Student: The target is a universal stress protein from Ilumatobacteraceae.

Target sequence: MSSDEPTPTTNPRTNPMLVVAVDLSPESMYALDLAAAMAAPQRAALRIIHVHHAPPTLSVSAAATVEFEKAETEIDGLVKKAVSDHLAEFDGEWSLVSRSGNIAHELLAEAEDVDAGLIVVGHRSHGTVRDFLLGSVASNIVHHSRRSVLVAIEPKTK

Starting binder: DDDDDEGYAILVVADEDDPDDKRKSFFSKQLKKEDYPFLEERKPIKKYRKKGLTIEAYEKDGKLYAKIGAFYFLAEEIELQ

A model of the two together, with the target as the first chain:
């Protein structure tokens, strides 16, 4: 009997919740580190989410399905290790979940599910000023979130 | 080196106490610890609260600052399209 369902759709928490989107990129790990540093003084919890891209079609063989799931499991392991290493000194509550689909959509849905106060995403640094262009994922989150959003822009190295 | 660790942010704040559910957007630069002790003695000019998370705004000498947790950001209100 398989059970993959968390039991409540919302959890009546008294602590604030931050949702952080990660992949293995340096900018996402910068955003995670910043989110942890913001969360600790407020005793906020972190929900870290990684989103696998959905397959292009549903038309796959059983063998292809097994190989796809193996690849996702390997990536999940790498993400878990990276997150654990970065949060080694974080004393607050944190959890990591994976979803599959459109990244912005799944992130917004996760933020709704955990009733987040703040969504944190990373973004690559640009040398340009205020006309800074958000990538499509960050732009989608910024324009469609009803919650606070921080798009953390990784510092340049000299 | 800590001196090169300054980052930027686009910060969009929601305030559950805003009757129109309007959000404000800021282009922000993270401040180093040594650059904001003067703000720790000031009262915020505004608090934005959403689901228990507080983001505070401060003003000094015509400049706007945002605080999240222990971090201060030099902030400029912007319009996002």
């Amino acid at each position: 009997m398989s059970s993959d369902e968390p039991t409540p759709t919302t959890n009546p928490r008294t602590n604030p919740m931050l949702v952080v989107a990660v992949d293995l990129s340096p900018e996402s790990m910068y955003a995670l580190d910043l989110a942890a540093a913001m969360a600790a003084p407020q005793r906020a919890a972190l929900r870290i989410i990684h989103v696998h891209h959905a397959p292009p079609t549903l038309s796959v063989s059983a063998a292809a399905t097994v190989e796809f799931e193996k690849a996702e499991t390997e990536i999940d392991g790498l993400v878990k290790k990276a997150v654990s290493d970065h949060l080694a000194e974080f004393d607050g509550e944190w959890s990591l979940v994976s979803r599959s689909g459109n990244i912005a959509h799944e992130l917004l849905a996760e933020a709704e599910d955990v009733d987040a106060g703040l969504i944190v995403v990373g973004h690559r640094s640009h040398g340009t000023v205020r006309d800074f262009l958000l990538g499509s994922v960050a732009s989608n989150i910024v324009h469609h979130s009803r919650r606070s959003v921080l798009v953390a822009i990784e510092p340049k190295t000299k | 080196d800590d001196d090169d660790d300054e980052g930027y942010a686009i910060l969009v704040v929601a305030d559950e106490d805003d009757p129109d559910d309007k959000r404000k957007s800021f282009f922000s630069k993270q401040l180093k610890k040594e650059d904001y002790p003067f703000l720790e003695e000031r009262k915020p000019i505004k608090k934005y609260r959403k689901k228990g998370l507080t983001i505070e705004a401060y003003e000094k000498d015509g400049k706007l600052y945002a605080k999240i947790g222990a971090f201060y950001f030099l902030a400029e209100e912007i319009e996002l399209q």

Every structure and outcome here is a computed prediction, with no binding measurements behind it.

The first variant puts lysine in place of the binder's Tyr8 and phenylalanine in place of Val12. Tyr8 rests against target Ile153, and Val12 against target Val142. Is the binder predicted to become less sticky?

Tutor: Yes, it is predicted to be much less sticky, so the starting design remains the reference. Both positions keep their backbone hydrogen bonds, and Phe12 adds contact with target Val151, but binder Arg23 loses its bonds to the target backbone. The ring may be too bulky, though either substitution could be responsible.

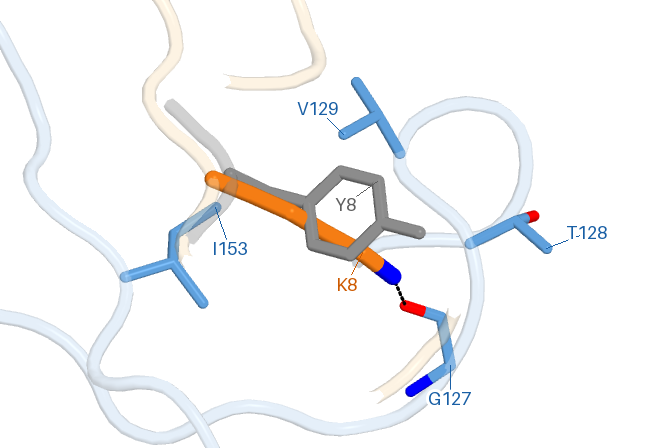
Lysine in place of Tyr8 near target Val129 and Ile153, with the old side chain gray, the new one orange and target residues blue. In every panel, a dashed line is a polar contact in that particular model; the text counts only contacts that most of the models share.

Student: Is it predicted to bind better with lysine in place of Arg23 and isoleucine in place of Leu53? Arg23 hydrogen-bonds to the backbone of target Val142 and Ser145, while Leu53 touches target Pro16, Gly117 and Leu118.

Tutor: Yes, predicted binding is better, and this becomes the reference. Lys23 keeps those bonds, and Ile53 additionally reaches target Leu18. Branched isoleucine suits a strand and may fit this hydrophobic patch more closely, but the substitutions share the credit.

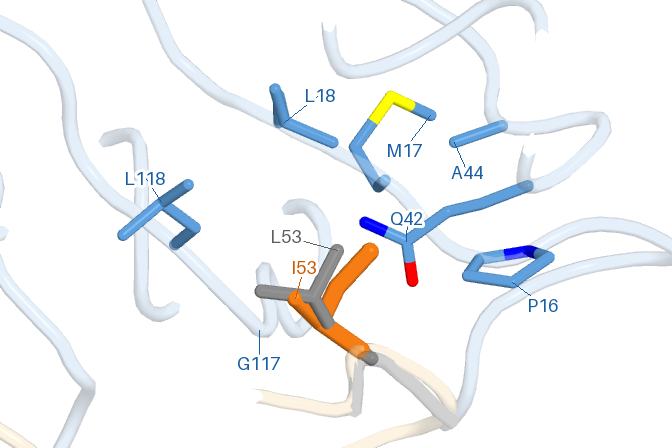
Isoleucine in place of Leu53, near target Pro16, Leu18, Gly117 and Leu118.

Student: Is modelled binding impaired by methionine in place of Ile10 and serine in place of Leu80? Ile10 lies against target Phe132 and Val151, and Leu80 against target Val142.

Tutor: Yes, impaired in the prediction. Met10 trades its side-chain partners for target Leu134, and Ser80 makes no lasting contact. The lost hydrophobic packing is probably the cause.

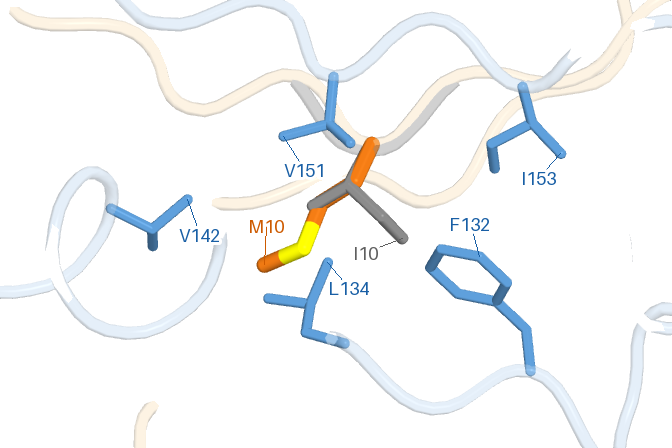
Methionine in place of Ile10, near target Phe132, Leu134 and Val151.

Student: Take methionine in place of Tyr8, tyrosine in place of Thr54, tryptophan in place of Gly69 and methionine in place of Phe71. Tyr8 meets target Val129 and Ile153, Thr54's backbone bonds to target Gln42, and Gly69 and Phe71 lie by target Met38. Is the binder expected to be less sticky?

Tutor: Yes, far less by prediction, and no reliable bound arrangement emerges. Tryptophan may not fit where glycine sits, but there are no contacts to confirm that.

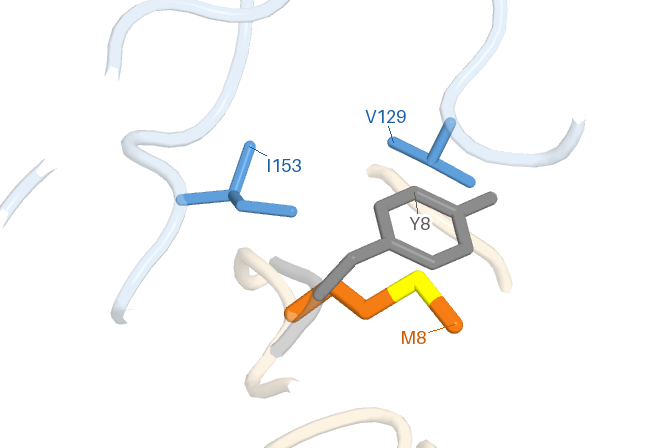
Methionine in place of Tyr8, near target Val129 and Ile153.

Student: Is it expected to bind better with phenylalanine in place of Val12, serine in place of Lys51, tyrosine in place of Gly52 and valine in place of Gly69? Val12 touches target Val142, Lys51 forms a salt bridge with target Asp115, and both glycines graze target Gln42.

Tutor: No, predicted binding is much worse, and the binder's placement is uncertain. Serine cannot keep the salt bridge, and the other substitutions add bulk; any of these might matter.

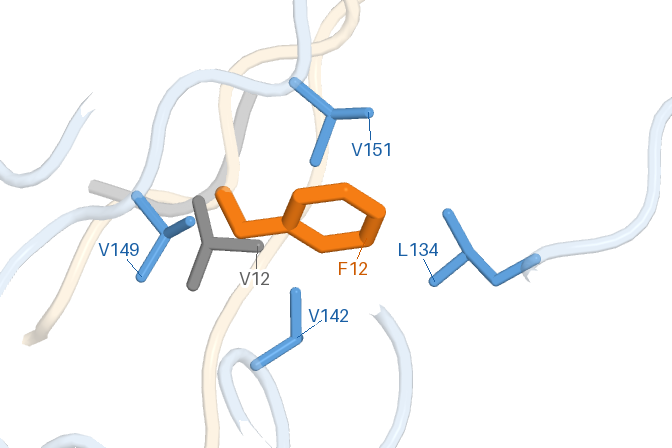
Phenylalanine in place of Val12, near target Val142, Val149 and Val151.

Student: Next come leucine in place of Ala14, serine in place of Pro37, valine in place of Thr54 and leucine in place of Phe71. Ala14 touches target Arg147, Pro37 has no steady partner, Thr54 bonds to target Gln42, and Phe71 covers target Leu34, Ala37 and Met38. Is computed binding impaired?

Tutor: Not at all; predicted binding is enhanced, making this the reference. Leu14 also reaches target Arg146, while Val54 and Leu71 keep their predecessors' contacts. Binder Ala70 gains a backbone bond with target Ala37, and binder Glu76 a salt bridge with target Arg130. The smaller Leu71 may let its neighboring loop settle against the target helix, although no substitution is isolated.

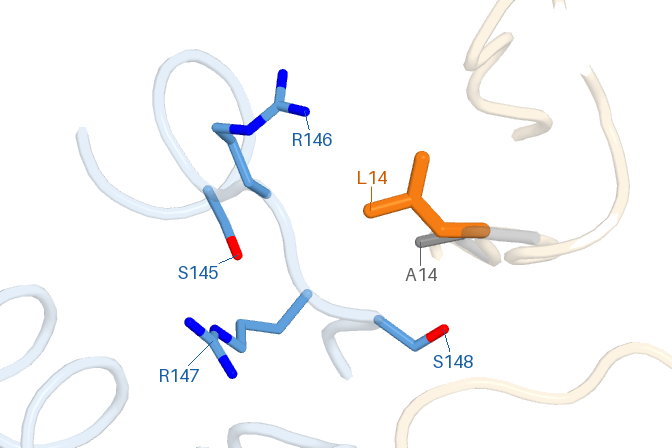
Leucine in place of Ala14, near target Arg146, Arg147 and Ser148.

Student: With arginine in place of Glu6, which brushes target Tyr30 and Pro155, and tyrosine in place of Ala9, which sits against target Leu150, is the binder predicted to be less sticky?

Tutor: Yes, the predicted loss is large. Tyr9 adds contacts with target Leu34 and Met38, but the binder shifts, and its Leu14 loses a backbone bond to target Ser148. The ring probably needs more room than this site offers.

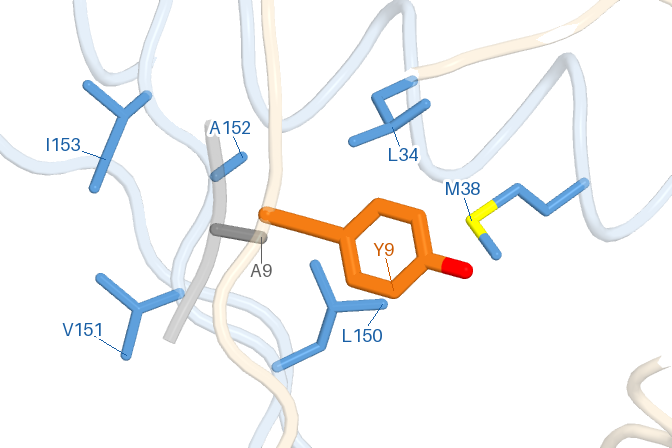
Tyrosine in place of Ala9, near target Leu34, Met38 and Leu150.

Student: Is it predicted to bind better with arginine in place of Lys50 and tyrosine in place of Leu71? Lys50 touches target Gly117, and Leu71 the target helix at Leu34, Ala37 and Met38.

Tutor: No, worse in the model. Arg50 only skims the target. Tyr71 keeps the helix contacts, but binder Ala70 lets go of target Ala37, suggesting that a ring holds that loop away.

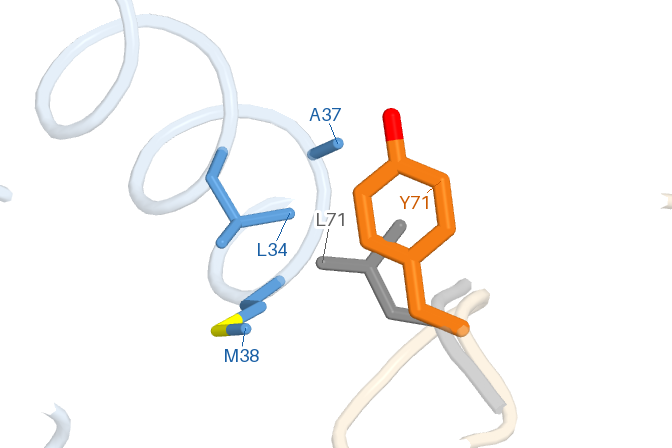
Tyrosine in place of Leu71, near target Leu34, Ala37 and Met38.

Student: Consider glutamine in place of Glu6, tyrosine in place of Leu14, histidine in place of Lys23 and tryptophan in place of Phe73. Glu6 is peripheral, Leu14 touches target Arg146 and Arg147, Lys23 bonds to the target backbone, and Phe73 meets target Leu150. Is modelled binding impaired?

Tutor: Yes, severely in the prediction, which finds no convincing complex. Histidine lacks lysine's reach and dependable charge, and the larger side chains may clash, but the cause remains unresolved.

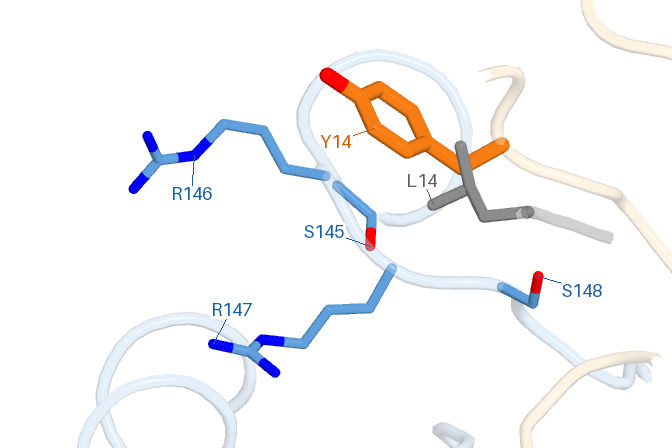
Tyrosine in place of Leu14, near target Arg146 and Arg147.

Student: What about serine in place of Asp5, glutamate in place of Tyr8, glutamate in place of Asp21 and serine in place of Phe27? The aspartates pair with target Lys158 and Arg146 respectively, and both rings touch target Val129. Is the binder expected to be less sticky?

Tutor: No, it is predicted to be about equally sticky, and the reference stays. Those salt bridges and Val129 contacts disappear, so they seem dispensable. Glu8 retains the backbone bond to target Ile153, which may matter more than the ring.

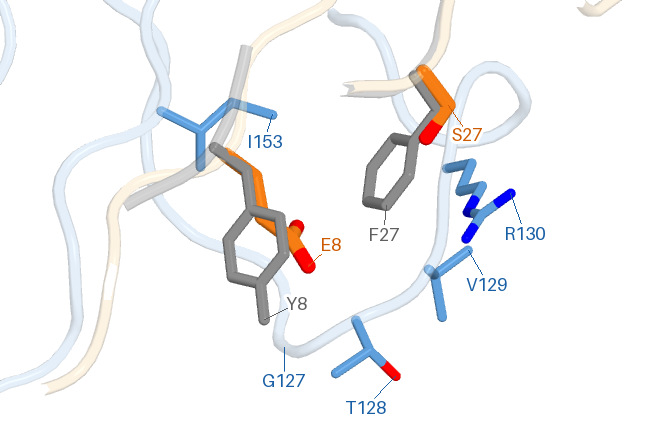
Glutamate in place of Tyr8 and serine in place of Phe27, near target Val129 and Ile153.

Student: Is it expected to bind better with isoleucine in place of Gly7, phenylalanine in place of Tyr8, tyrosine in place of Val12 and phenylalanine in place of Leu71? Gly7 grazes target Tyr30; the others meet target Ile153, Val142 and Met38 respectively.

Tutor: No, computed binding is far worse. Tyr12 spreads onto target Val149 and Val151, while binder Ile10 loses its packing against Val151. Every variant with a ring at position 12 fares badly, suggesting crowding, though each has other substitutions.

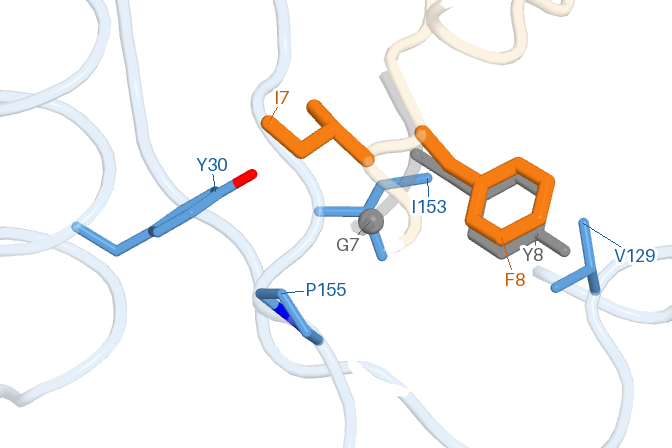
Phenylalanine in place of Tyr8 and isoleucine in place of Gly7, near target Tyr30, Val129 and Ile153.

Student: Is computed binding impaired by tyrosine in place of Ile10 and asparagine in place of Lys23? Ile10 pairs with target Val151, and Lys23 bonds to the backbone of target Val142, His143 and Ser145.

Tutor: Yes, the predicted impairment is large, with no trustworthy binding position. Tyrosine may disturb the strand pairing, and short, neutral asparagine probably cannot replace lysine's bonds to backbone carbonyls.

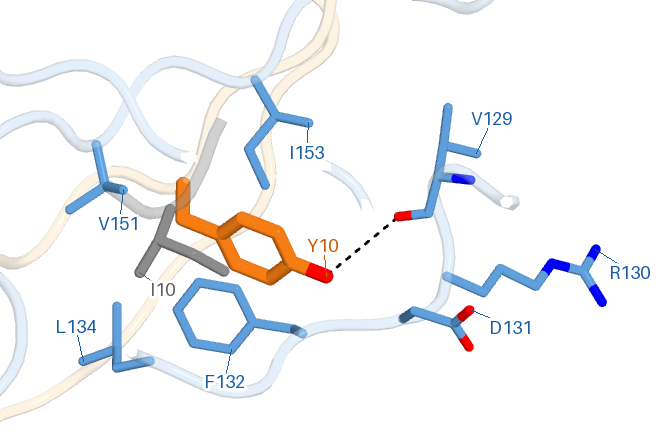
Tyrosine in place of Ile10, near target Phe132, Leu134 and Val151.

Student: Another variant has glutamine in place of Leu14, leucine in place of Lys23, valine in place of Lys50 and leucine in place of Ala70. The originals contact target Arg147, Ser145, Gly117 and Ala37 respectively. Is it predicted to be less sticky?

Tutor: Yes, less sticky by prediction. Gln14 adds a bond to target Ser145, Val50 reaches target Arg147, and Leu70 target Pro41. However, Leu23's side chain cannot hydrogen-bond, and binder Glu76 loses its salt bridge. These losses may outweigh the gains.

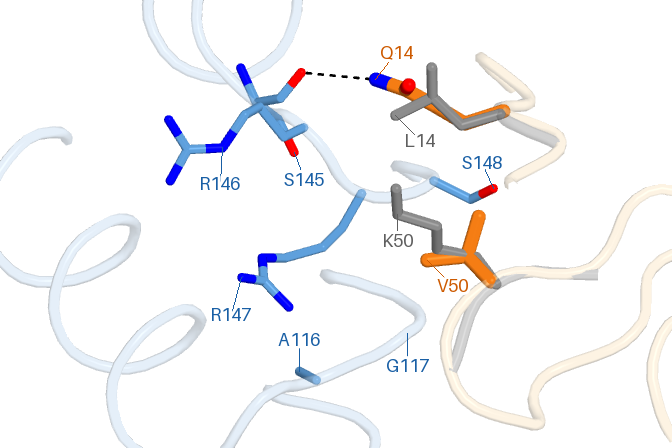
Glutamine in place of Leu14 and valine in place of Lys50, near target Gly117, Ser145 and Arg147.

Student: Is it predicted to bind better with lysine in place of Glu6, phenylalanine in place of Leu14, aspartate in place of Gly69 and methionine in place of Phe73? Glu6 and Gly69 make glancing contacts, Leu14 lies along target Arg146 and Arg147, and Phe73 touches target Leu150.

Tutor: No, it is expected to bind much worse. Phe14 keeps leucine's partners and Asp69 bonds to target Gln42, but Met73 loses Leu150. Binder Lys50 also approaches target Arg147, so repulsion may compound the lost packing.

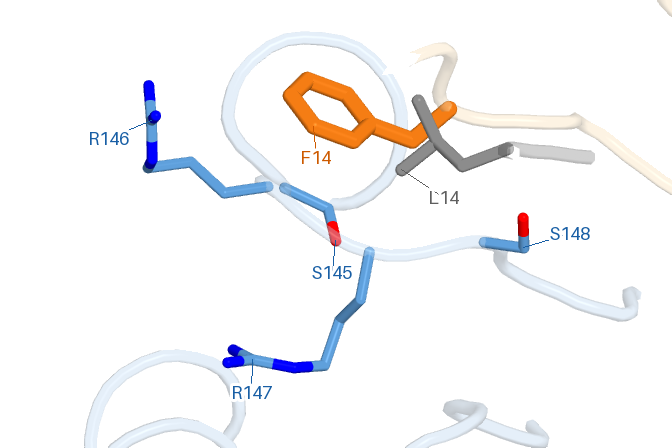
Phenylalanine in place of Leu14, near target Arg146 and Arg147.

Student: Is modelled binding impaired by proline in place of Gly52, which grazes target Pro16 and Gln42, and methionine in place of Leu71, which lies on the target helix?

Tutor: Yes, greatly in the prediction, and no dependable complex forms. Proline may forbid a loop shape that glycine allows. Methionine could also contribute, since both variants carrying it at position 71 lack a reliable placement.

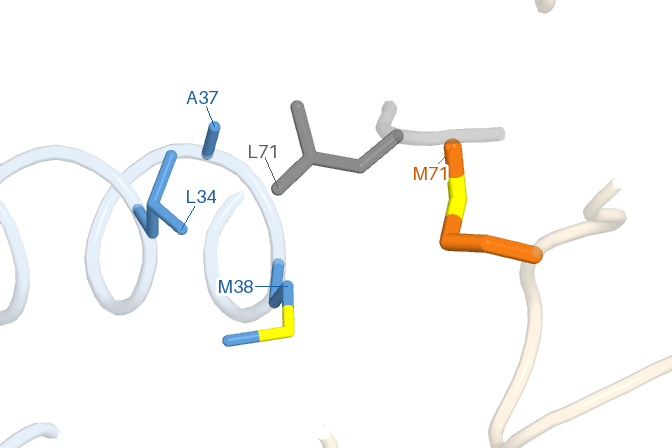
Methionine in place of Leu71 near target Leu34, Ala37 and Met38, with the variant laid onto the reference's pose.

Student: Suppose we have methionine in place of Ile10, proline in place of Lys23, phenylalanine in place of Ile53 and tryptophan in place of Ile68. The originals contact target Val151, Ser145, Leu18 and Met38 respectively. Is the binder expected to be less sticky?

Tutor: Yes, far less in the model. Met10 keeps only its backbone bond, Pro23 loses lysine's bonds, and Phe53 trades target Gly117 for Gln42. Trp68 extends to target Leu118 and Leu150, apparently without compensating.

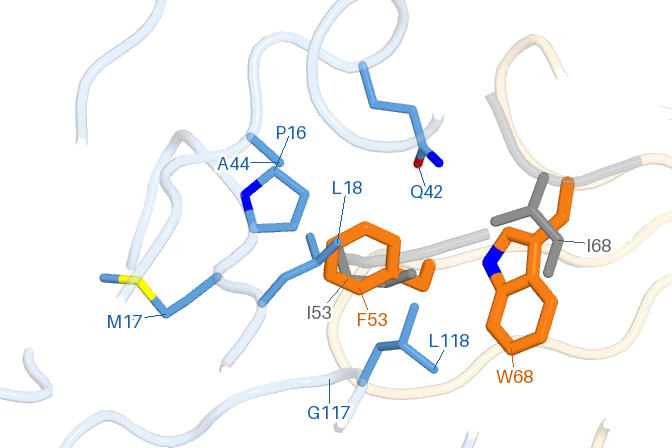
Phenylalanine in place of Ile53 and tryptophan in place of Ile68, near target Pro16, Leu18, Gln42 and Leu118.

Student: Is it expected to bind better with tryptophan in place of Ile68, which touches target Met38, and glutamine in place of Glu76, which pairs with target Arg130?

Tutor: No, predicted binding is much worse. Gln76 loses the salt bridge. Trp68 again reaches further, but binder Val54 and Ala70 lose their bonds to target Gln42 and Ala37, so the ring may act as a wedge.

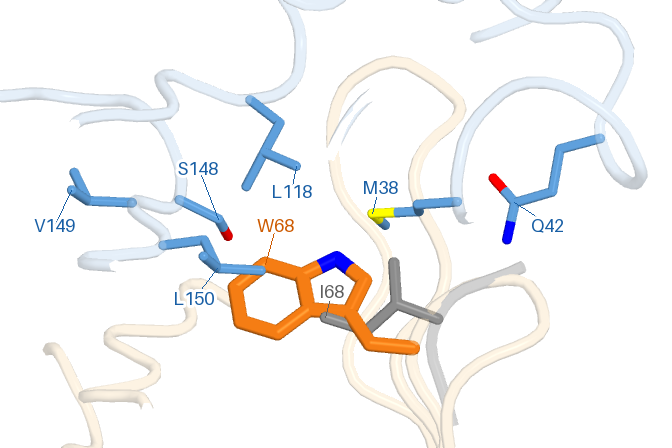
Tryptophan in place of Ile68, near target Met38, Leu118 and Leu150.

Student: Which design is best overall, and what does this target want?

Tutor: The best carries Leu14, Lys23, Ser37, Ile53, Val54 and Leu71. Its modelled interface is confident, and its predicted binding is far better than the starting design's.

Final binder: DDDDDEGYAILVVLDEDDPDDKKKSFFSKQLKKEDYSFLEERKPIKKYRKKGIVIEAYEKDGKLYAKIGALYFLAEEIELQ

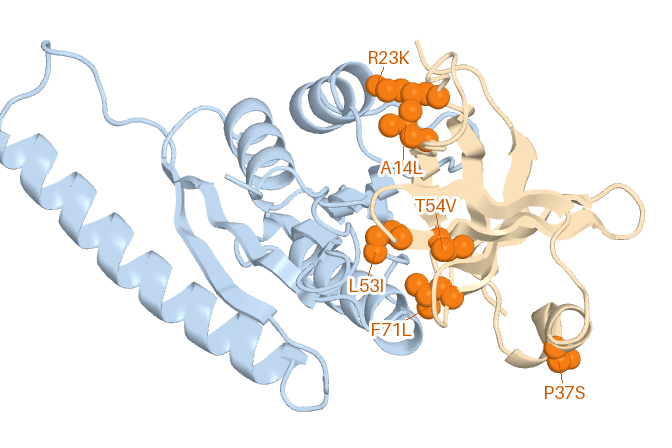
The whole final complex, with the target pale blue, the binder pale orange and side chains that differ from the start as orange spheres.

Tutor: The predictions favor a binder strand, positions 8 to 12, paired with the backbone of target Val149, Val151 and Ile153. It needs compact hydrophobic side chains at Ala9, Ile10 and Val12, while position 8 appears more tolerant. Around it, they favor Leu14 along the target's arginines, Ile53 by target Leu18, Ile68 and Leu71 against target Met38, Phe73 on target Leu150 and Leu80 on target Val142.

They also favor a long, positive side chain at binder position 23 for the target's backbone carbonyls, and keeping the salt bridges from Lys51 and Glu76 to target Asp115 and Arg130. They disfavor rings at binder positions 9, 10, 12, 14, 68 and 71, and replacing Gly52 or Gly69. Because substitutions come in groups, each preference is an inference, but added bulk repeatedly accompanies weaker predicted binding even when it makes new contacts.